# Editing a minibinder against spindle assembly abnormal protein 6 homolog

The target is spindle assembly abnormal protein 6 homolog.

Target sequence: MMGSSAVEKLFSRPLPVTAKFAEREERKQTVLITLEMHSITSPIHTKELVVRLTDETDLFFLYTLRLNEEDFQSLKVQQGLLVDFSAFPQRFVDLLELCLQEQHKESPK

Starting minibinder: MKKSKLLLKIIIQAVQLAKHAKVSEKTISRFFKSALAALMQGDIEKAKESIREVIKELEKDPDNKEQVKSAEEFLKELD

Predicted starting complex, target first:
């Protein structure tokens, strides 16, 4: 009964995107994107952002990115990031919500 | 350049790499992490660098020619 874990869902929405393939072919598809924060509190408190990408037309497709605090710190040093791991997931969510909002504004026709 | 538009392009590129490219998962993850970081800072030059790095990996296998073209087009869109 030592060690605990929690999963907090930060974002889970379909994201309509248009992909160009070989410049002649545009394909509309919907990427399902899920962001979760995984927390383990014992014996050491650790956090990991998990990003999942799925495709409504290919039920077997799943891409998962895992970004823990150590990975982020290395990225922060390497690229000189000013954003901390505590703020990074919410900025990702904010931009995703903006993407959805802008698609509604561009479709009033 | 709008950050929201760049985010969509990064996501599409990651999906295309994962579905179609003959590259390691580590290569895809490194691209996605570094491109997202560049986006969050608004650093277009670092985003371009992330794309150039994935192109180098793609070019190691001739089966990736379509994915190279797609990534090169993404790079051009960032002028």
């Amino acid at each position: 009964m030592m060690g605990s874990s929690a999963v907090e869902k930060l974002f889970s929405r379909p994201l309509p995107v248009t992909a160009k393939f070989a410049e002649r072919e545009e394909r509309k598809q919907t990427v399902l994107i899920t962001l979760e924060m995984h927390s383990i509190t014992s014996p050491i408190h650790t956090k990991e952002l998990v990003v999942r990408l799925t495709d409504e037309t290919d039920l077997f497709f799943l891409y998962t990115l895992r970004l823990n605090e150590e990975d982020f710190q290395s990225l922060k040093v390497q690229q000189g990031l000013l954003v901390d791991f505590s703020a990074f997931p919410q900025r990702f969510v904010d931009l995703l919500e903006l993407c959805l909002q802008e698609q509604h504004k561009e479709s009033p026709k | 350049m709008k950050k929201s538009k760049l985010l969509l392009k990064i996501i599409i590129q990651a999906v295309q790499l994962a579905k179609h490219a003959k590259v390691s998962e580590k290569t895809i993850s490194r691209f996605f992490k570094s491109a997202l970081a560049a986006l969050m800072q608004g650093d277009i030059e670092k985003a371009k660098e992330s794309i150039r790095e994935v192109i180098k990996e793609l070019e190691k296998d001739p089966d990736n020619k379509e994915q190279v073209k797609s990534a090169e087009e993404f790079l051009k869109e960032l002028d």

All structures and effects on binding described here are computed, and none has been tested by experiment.

## Lys33Ser, Gln41Asn and Lys69Glu

Together, Lys33Ser, Gln41Asn and Lys69Glu greatly improve predicted binding. In the binder's second helix, Lys33 lies against the target's Leu65 and Leu67 and forms a salt bridge with Asp71. Serine gives up that bridge and only grazes the leucines. The shorter amide at binder position 41 stays against target Leu81, but its hydrogen bond moves from the backbone of Leu81 to that of Gln79. Position 69, in the fourth helix, makes no lasting contact with either charge.

Smaller side chains may let the second helix sit more comfortably, though no single edit can take the credit. This variant becomes the running best.

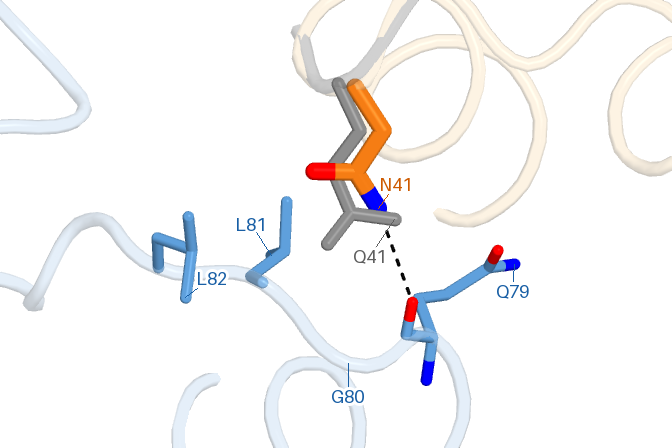
Gln41Asn beside target Gln79, Gly80, Leu81 and Leu82, with the old side chain in gray, the new one in orange and target residues in blue. Dashes in these pictures mark polar contacts in a single prediction; the text goes by what most predictions agree on, which may be fewer bonds.

## Lys2Ser

Basically, Lys2Ser leaves predicted binding about where it was. Lys2, in the loop at the binder's N-terminus, forms a salt bridge with target Glu102, which serine only brushes. Elsewhere, binder Lys46 picks up target Gln79. An exposed ion pair at a chain end is probably worth little, since water solvates both partners well. The edit is not kept.

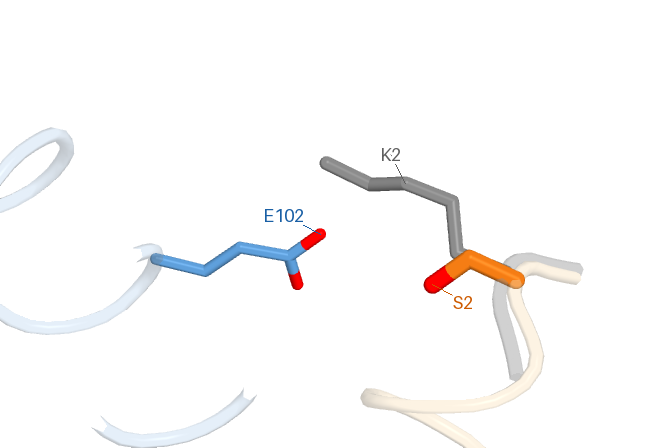
Lys2Ser near target Glu102.

## Ser29Arg, Ser34Thr and Met40Tyr

The computed verdict on Ser29Arg, Ser34Thr and Met40Tyr is sharply reduced binding. All three lie in the second helix. Arg29 keeps the backbone hydrogen bond to target Tyr63 and loses serine's other bond to it, while reaching Leu65, the Arg66 backbone and Asp71. Thr34 makes firmer contact with target Gln79.

Met40 nestles among the target's Phe88, Arg91, Phe92 and Leu95, whereas tyrosine keeps only Phe88 and Arg91. A rigid ring may fit this hollow poorly, although the blame cannot be divided here. The new polar contacts do not save the variant, and it is dropped.

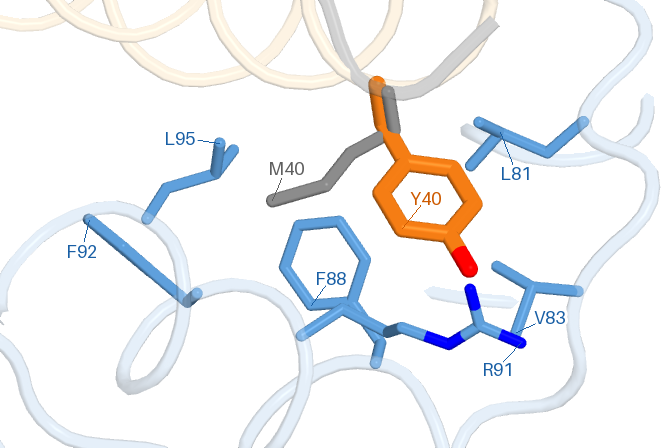
Met40Tyr with target Phe88, Arg91, Phe92 and Leu95.

## Lys19Phe, Ala37Leu and Ser70Ile

The calculations indicate that Lys19Phe, Ala37Leu and Ser70Ile strongly disfavor complex formation. The binder adopts a different pose. Position 19, in the first helix, leaves target Asp55 and Phe61 for Arg91 and Asp94. Position 37 leaves Leu75, Gln79 and Leu81 for the strands around Val17 and Gln29, and position 70 loses Phe21. Removing a salt bridge while crowding a snug alanine site plausibly undermines the original docking. The running best stands.

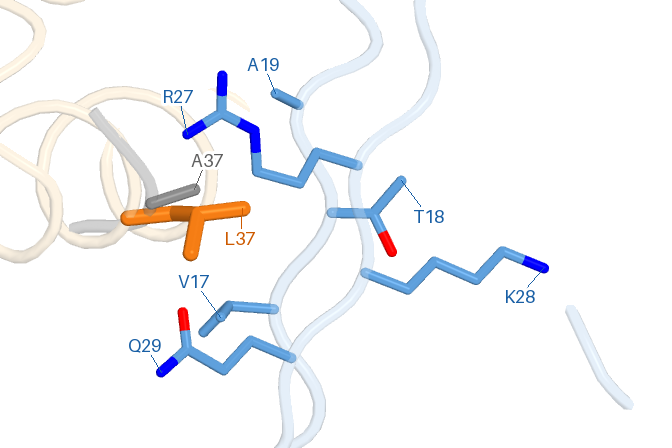
Ala37Leu near target Val17, Thr18, Ala19, Arg27 and Gln29, with the old binder laid onto the new pose.

## Gln16Leu

Were the binder to take on Gln16Leu, the predicted result would be a loss of binding. Gln16, in the first helix, rests against target Phe21, and leucine adds Val31 and Phe61. That looks attractive locally, but the pose shifts. Despite some new contacts near the N-terminus, binder Ser4 loses target Leu98 and Cys99, and binder Leu7 loses Phe92. The extra hydrophobic contact seems to cost the helix its seating farther along, and the edit is set aside.

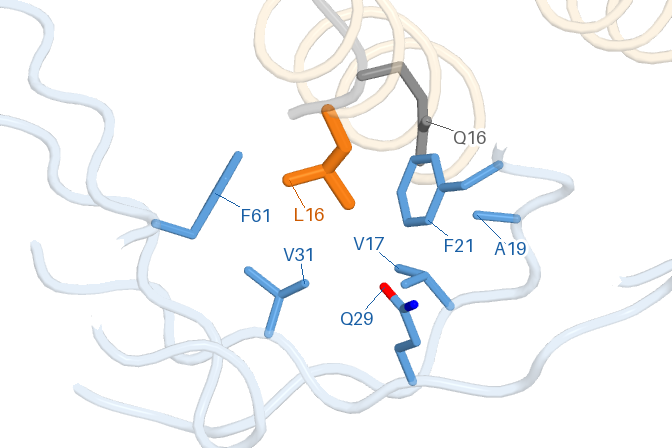
Gln16Leu with target Phe21, Val31 and Phe61.

## Leu7Asp, Gln16Leu and Ser29Thr

The variant with Leu7Asp, Gln16Leu and Ser29Thr should, by prediction, bind less avidly than the running best. Leu7, in the first helix, sits against the target's Phe92, Leu95, Leu96 and Cys99. Aspartate holds none of them, as one would expect of a charge facing a greasy surface. Leu16 again reaches target Val31 and Phe61, and the pose again shifts. Thr29 preserves the hydrogen bonds to target Tyr63 and adds Leu65. Since Gln16Leu is unfavorable alone, the other edits' shares are uncertain. None is kept.

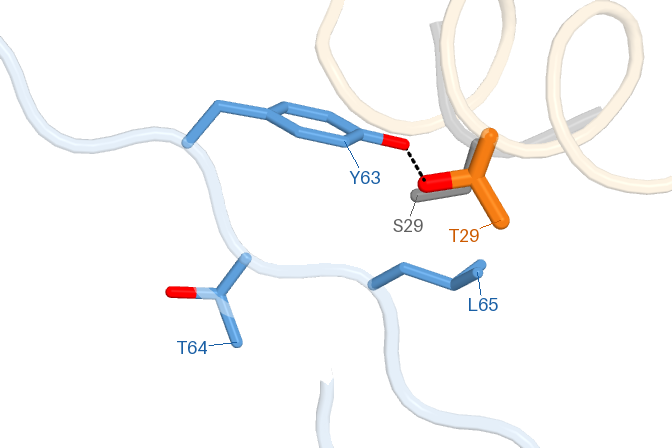
Ser29Thr beside target Tyr63, Thr64 and Leu65.

## Met40Trp

Met40Trp greatly weakens predicted binding. Tryptophan touches target Val83, Arg91 and Leu95, but loses methionine's contacts with Phe88 and Phe92. With this edit isolated, the likely reading is that the indole is too large to settle against the two phenylalanines. Tyrosine also lost Phe92. Methionine stays in the running best.

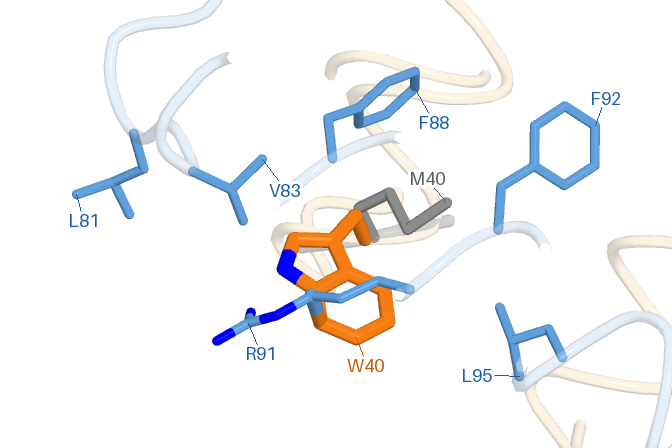
Met40Trp with target Val83, Phe88, Arg91, Phe92 and Leu95.

## Ile11Tyr, Glu25Tyr and Ala37Leu

In essence, Ile11Tyr, Glu25Tyr and Ala37Leu push predicted binding steeply downward. The binder cannot be placed reliably, so only the old contacts can guide us. Ile11 lightly touches a hydrophobic patch that includes target Val31, Ile33 and Leu53, Glu25 skims Tyr63 and Thr64, and Ala37 fits against Leu75, Gln79 and Leu81. Each replacement is larger, so crowding is plausible: a light contact need not mean spare room. The variant is discarded.

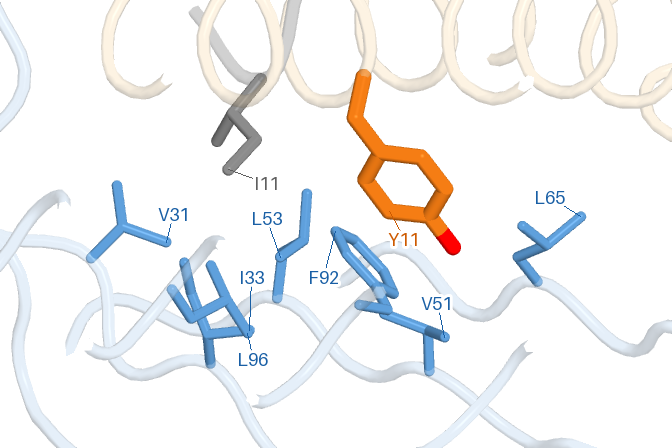
Ile11Tyr with target Val31, Ile33, Val51, Leu53, Phe92 and Leu96.

## Leu8Ile, Val15Phe and Leu39Gln

For Leu8Ile, Val15Phe and Leu39Gln, the modeled verdict is much poorer binding. No trustworthy pose emerges. In the running best, binder Leu8 meets target Leu15 and Cys99, binder Val15 sits among Val31, Leu53 and Phe61, and binder Leu39 covers Leu95. Phenylalanine may overfill the valine's site, and glutamine puts an amide against a hydrocarbon surface, but these effects are not separated. All three edits are left behind.

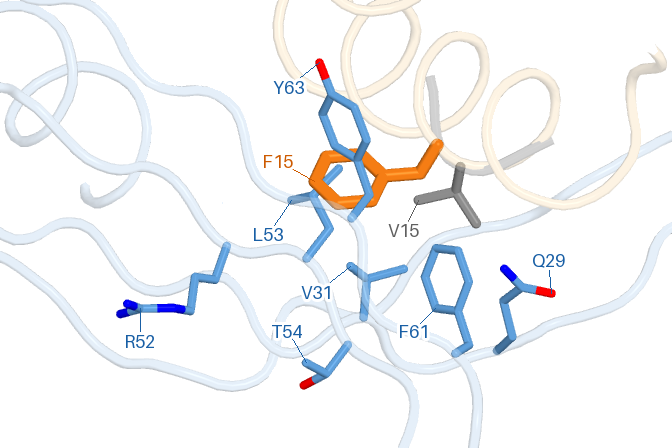
Val15Phe near target Val31, Leu53, Phe61 and Tyr63, with the variant laid onto the earlier design's pose.

## Glu25Leu

The calculations suggest that Glu25Leu heavily disfavors the complex. The docking becomes uncertain, which is surprising, because Glu25, early in the second helix, only grazes target Tyr63 and Thr64. Those contacts do not explain the loss. Glutamate may help stabilize the helix's N-terminal end, but that is conjecture. It is retained.

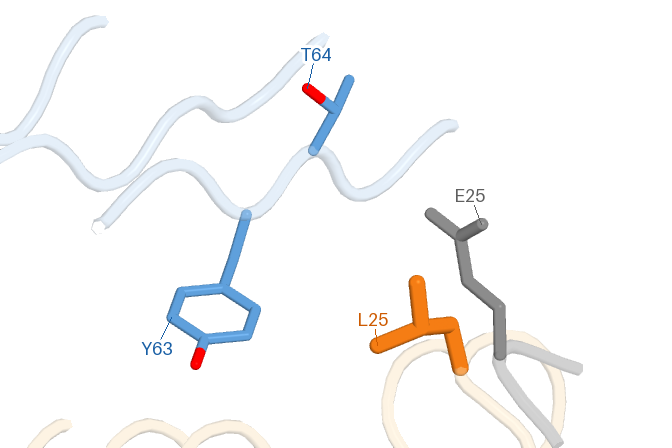
Glu25Leu next to target Tyr63 and Thr64.

## Leu36Trp, Ala37Leu and Lys46Thr

With Leu36Trp, Ala37Leu and Lys46Thr, the expected result would be a severe loss of binding. The model finds no convincing placement. Leu36 normally meets target Phe92, next to Ala37's close fit against Leu75, Gln79 and Leu81, while Lys46, in the third helix, only brushes Gln78 and Gln79. Enlarging adjacent interface residues could prop the second helix off the target. The running best is unchanged.

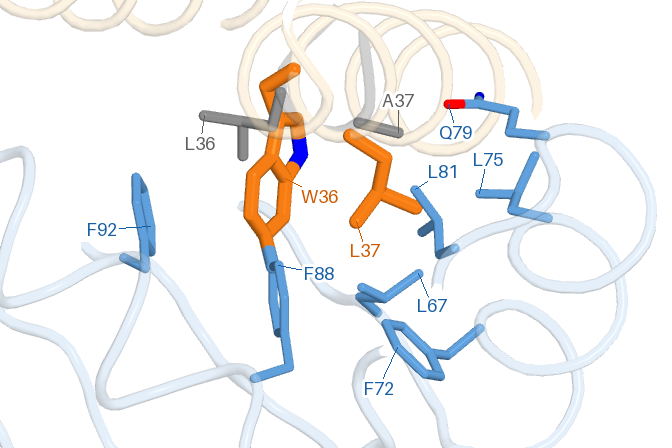
Ala37Leu and Leu36Trp with target Leu75, Gln79, Leu81, Phe88 and Phe92.

## Lys19Asn

The Lys19Asn variant is predicted to bind far less avidly than the running best. It has no dependable pose. Lysine offers two things here: a hydrocarbon stem to lay against target Phe61 and a charged tip to pair with Asp55. Asparagine is short and neutral, and probably supplies neither. This salt bridge appears to matter much more than the one at binder position 2, and Lys19 stays.

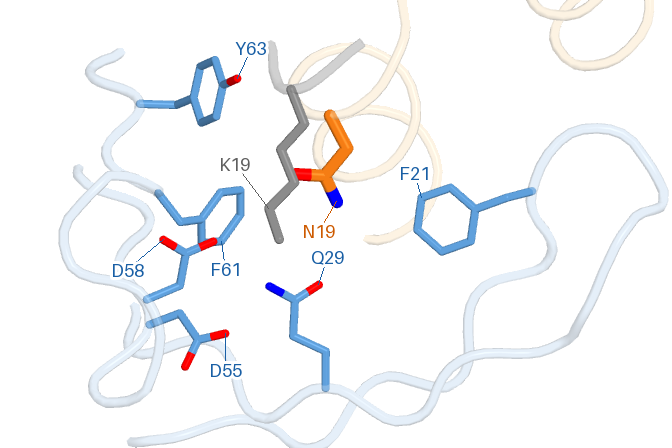
Lys19Asn near target Asp55, Asp58, Phe61 and Tyr63.

## Ile12Leu, Leu36Trp and Ala37Val

Ile12Leu, Leu36Trp and Ala37Val together weaken predicted binding severely. The binder's position is again unresolved. Ile12 normally contacts target Val17 and Ala19, and leucine alters its shape but not its size. The added bulk at binder positions 36 and 37, facing target Phe92 and Leu81, is the likelier culprit, though neither edit is tested alone. The variant is not carried forward.

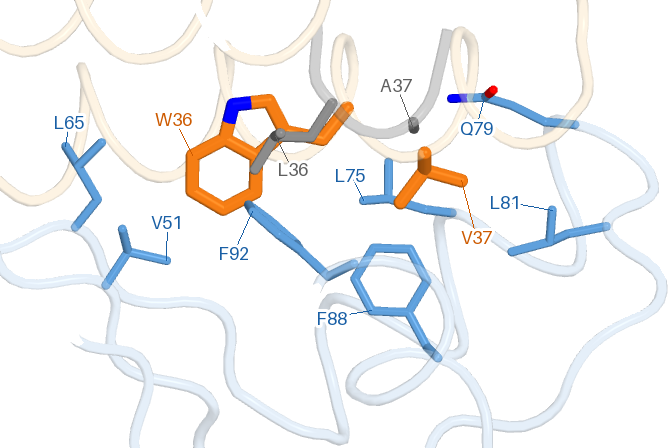
Ala37Val and Leu36Trp with target Leu75, Gln79, Leu81, Phe88 and Phe92.

## Leu7Glu

Put simply, Leu7Glu drives computed binding far down. Like aspartate, glutamate keeps none of leucine's contacts with target Phe92, Leu95, Leu96 and Cys99. The disturbance spreads along the first helix: binder Leu8 loses target Leu15, binder Val15 trades Val31 for Tyr63, and binder Ala18 loses Phe61. This single edit argues that Leu7 is a hydrophobic anchor for the helix, and leucine remains.

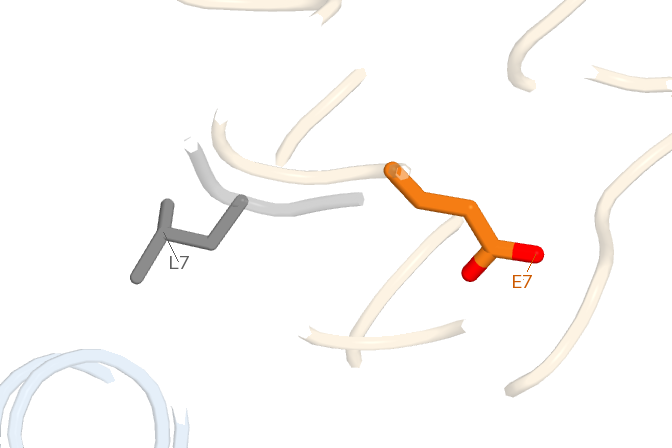
Leu7Glu with the old binder laid onto the new pose, where no target residue is close enough to be drawn.

## Leu8Met, Lys19Leu and Ala37Val

The predicted verdict on Leu8Met, Lys19Leu and Ala37Val is greatly reduced binding. No credible pose is found. Methionine could in principle replace Leu8 against target Leu15 and Cys99, but Leu19 cannot pair with target Asp55, and Val37 adds branching at a close contact. The result fits the earlier losses at both positions and says little about methionine itself. The edits are dropped.

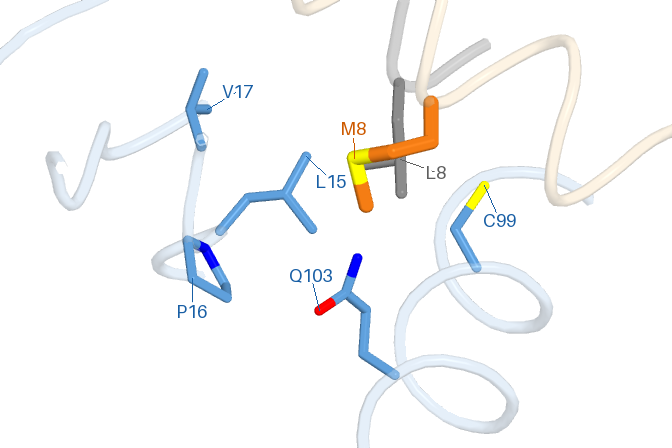
Leu8Met with target Leu15, Val17, Cys99 and Gln103.

## Lys26Glu, Ser33Lys and Asn41Ser

By calculation, Lys26Glu, Ser33Lys and Asn41Ser strongly disfavor association with the target. Binder position 26 has no persistent contact before or after. Lys33 regains target Leu65, Leu67 and the Asp71 salt bridge, and also meets Leu75. Ser41 loses the hydrogen bond to the target's Gln79 backbone and hardly reaches Leu81.

Restoring the bridge is evidently not enough. The result supports Ser33 and Asn41 as a pair, although the charge reversal at 26 could contribute. The running best holds.

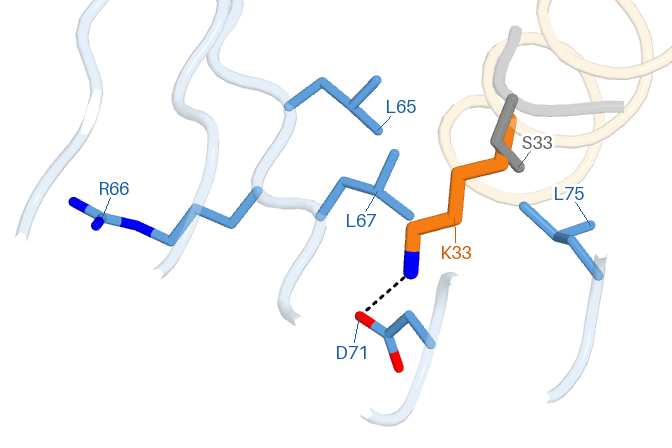
Ser33Lys with target Leu65, Leu67, Asp71 and Leu75.

## Gln16Arg, Ala18Ile and Asn41His

If the binder took on Gln16Arg, Ala18Ile and Asn41His, the modeled result would be a large loss of binding. The pose is too uncertain to read. In the running best, Gln16 touches target Phe21, Ala18 lies close against Phe61 and Tyr63, and Asn41 bonds to the Gln79 backbone. Isoleucine may be too bulky for the space beside those rings, but all three side chains grow and any could be responsible. None is adopted.

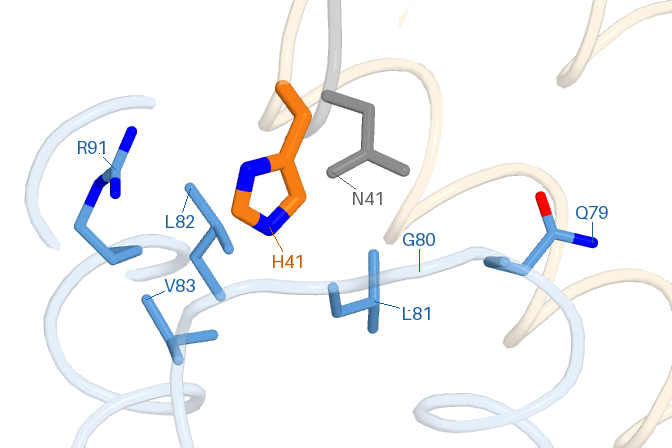
Asn41His beside target Gln79, Gly80, Leu81 and Leu82.

## Met40Ile

The Met40Ile variant is expected to bind more avidly than the running best. Isoleucine keeps target Phe88, Arg91 and Phe92 while letting go of Leu95, which binder Lys3 now touches. Binder Lys46 gains target Gln79, and binder Asn41 loses its bond to the Gln79 backbone, so that particular bond seems dispensable.

Unlike tyrosine and tryptophan, isoleucine holds both phenylalanines. Being compact and less flexible than methionine, it may fill the hollow at a lower entropic cost. The edit is carried forward.

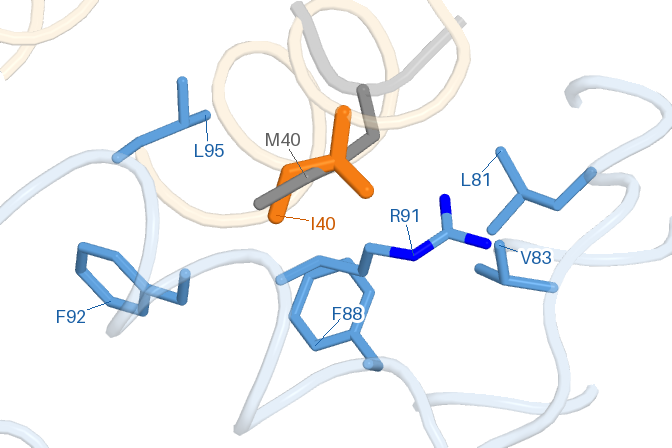
Met40Ile with target Phe88, Arg91, Phe92 and Leu95.

## The final design

The best design overall carries Lys33Ser, Met40Ile, Gln41Asn and Lys69Glu. Its predicted binding is far better than the start's, and its interface is modeled with confidence.

Final sequence: MKKSKLLLKIIIQAVQLAKHAKVSEKTISRFFSSALAALINGDIEKAKESIREVIKELEKDPDNKEQVESAEEFLKELD

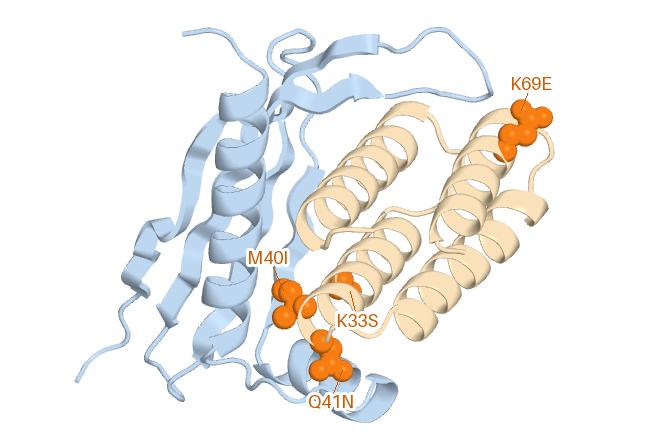
The final complex, with the target in pale blue, the binder in pale orange and side chains that differ from the start as orange spheres.

## What this target wants

The predictions favor two binder helices laid across a largely hydrophobic surface. On the first, Leu7 should stay nonpolar against target Phe92, Leu95, Leu96 and Cys99, and Lys19 should keep its length and charge for Phe61 and Asp55. Between them, binder Leu8, Ile11, Ile12, Val15 and Ala18 supply modestly sized hydrophobic contacts, though none was varied alone.

On the second helix, Ser29 hydrogen-bonds to target Tyr63, and Phe32, never edited, covers Val51, Leu53, Tyr63 and Leu65. Binder Leu36, Ala37 and Leu39 continue the nonpolar face, and position 40 favors a compact aliphatic side chain against target Phe88 and Phe92. Ser33 and Asn41 are favored as a set with Glu69, and Asn41 ends up bonded to the target's Leu82 backbone.

The models argue against an acid at binder position 7, losing lysine at 19, aromatic rings at 40, and leucine at 16 or 25. Every variant that enlarges Ala37 also fares badly, though always alongside other edits. Extra contacts and salt bridges are no guarantee of better predicted binding here; what appears to count is side chains that let both helices stay seated.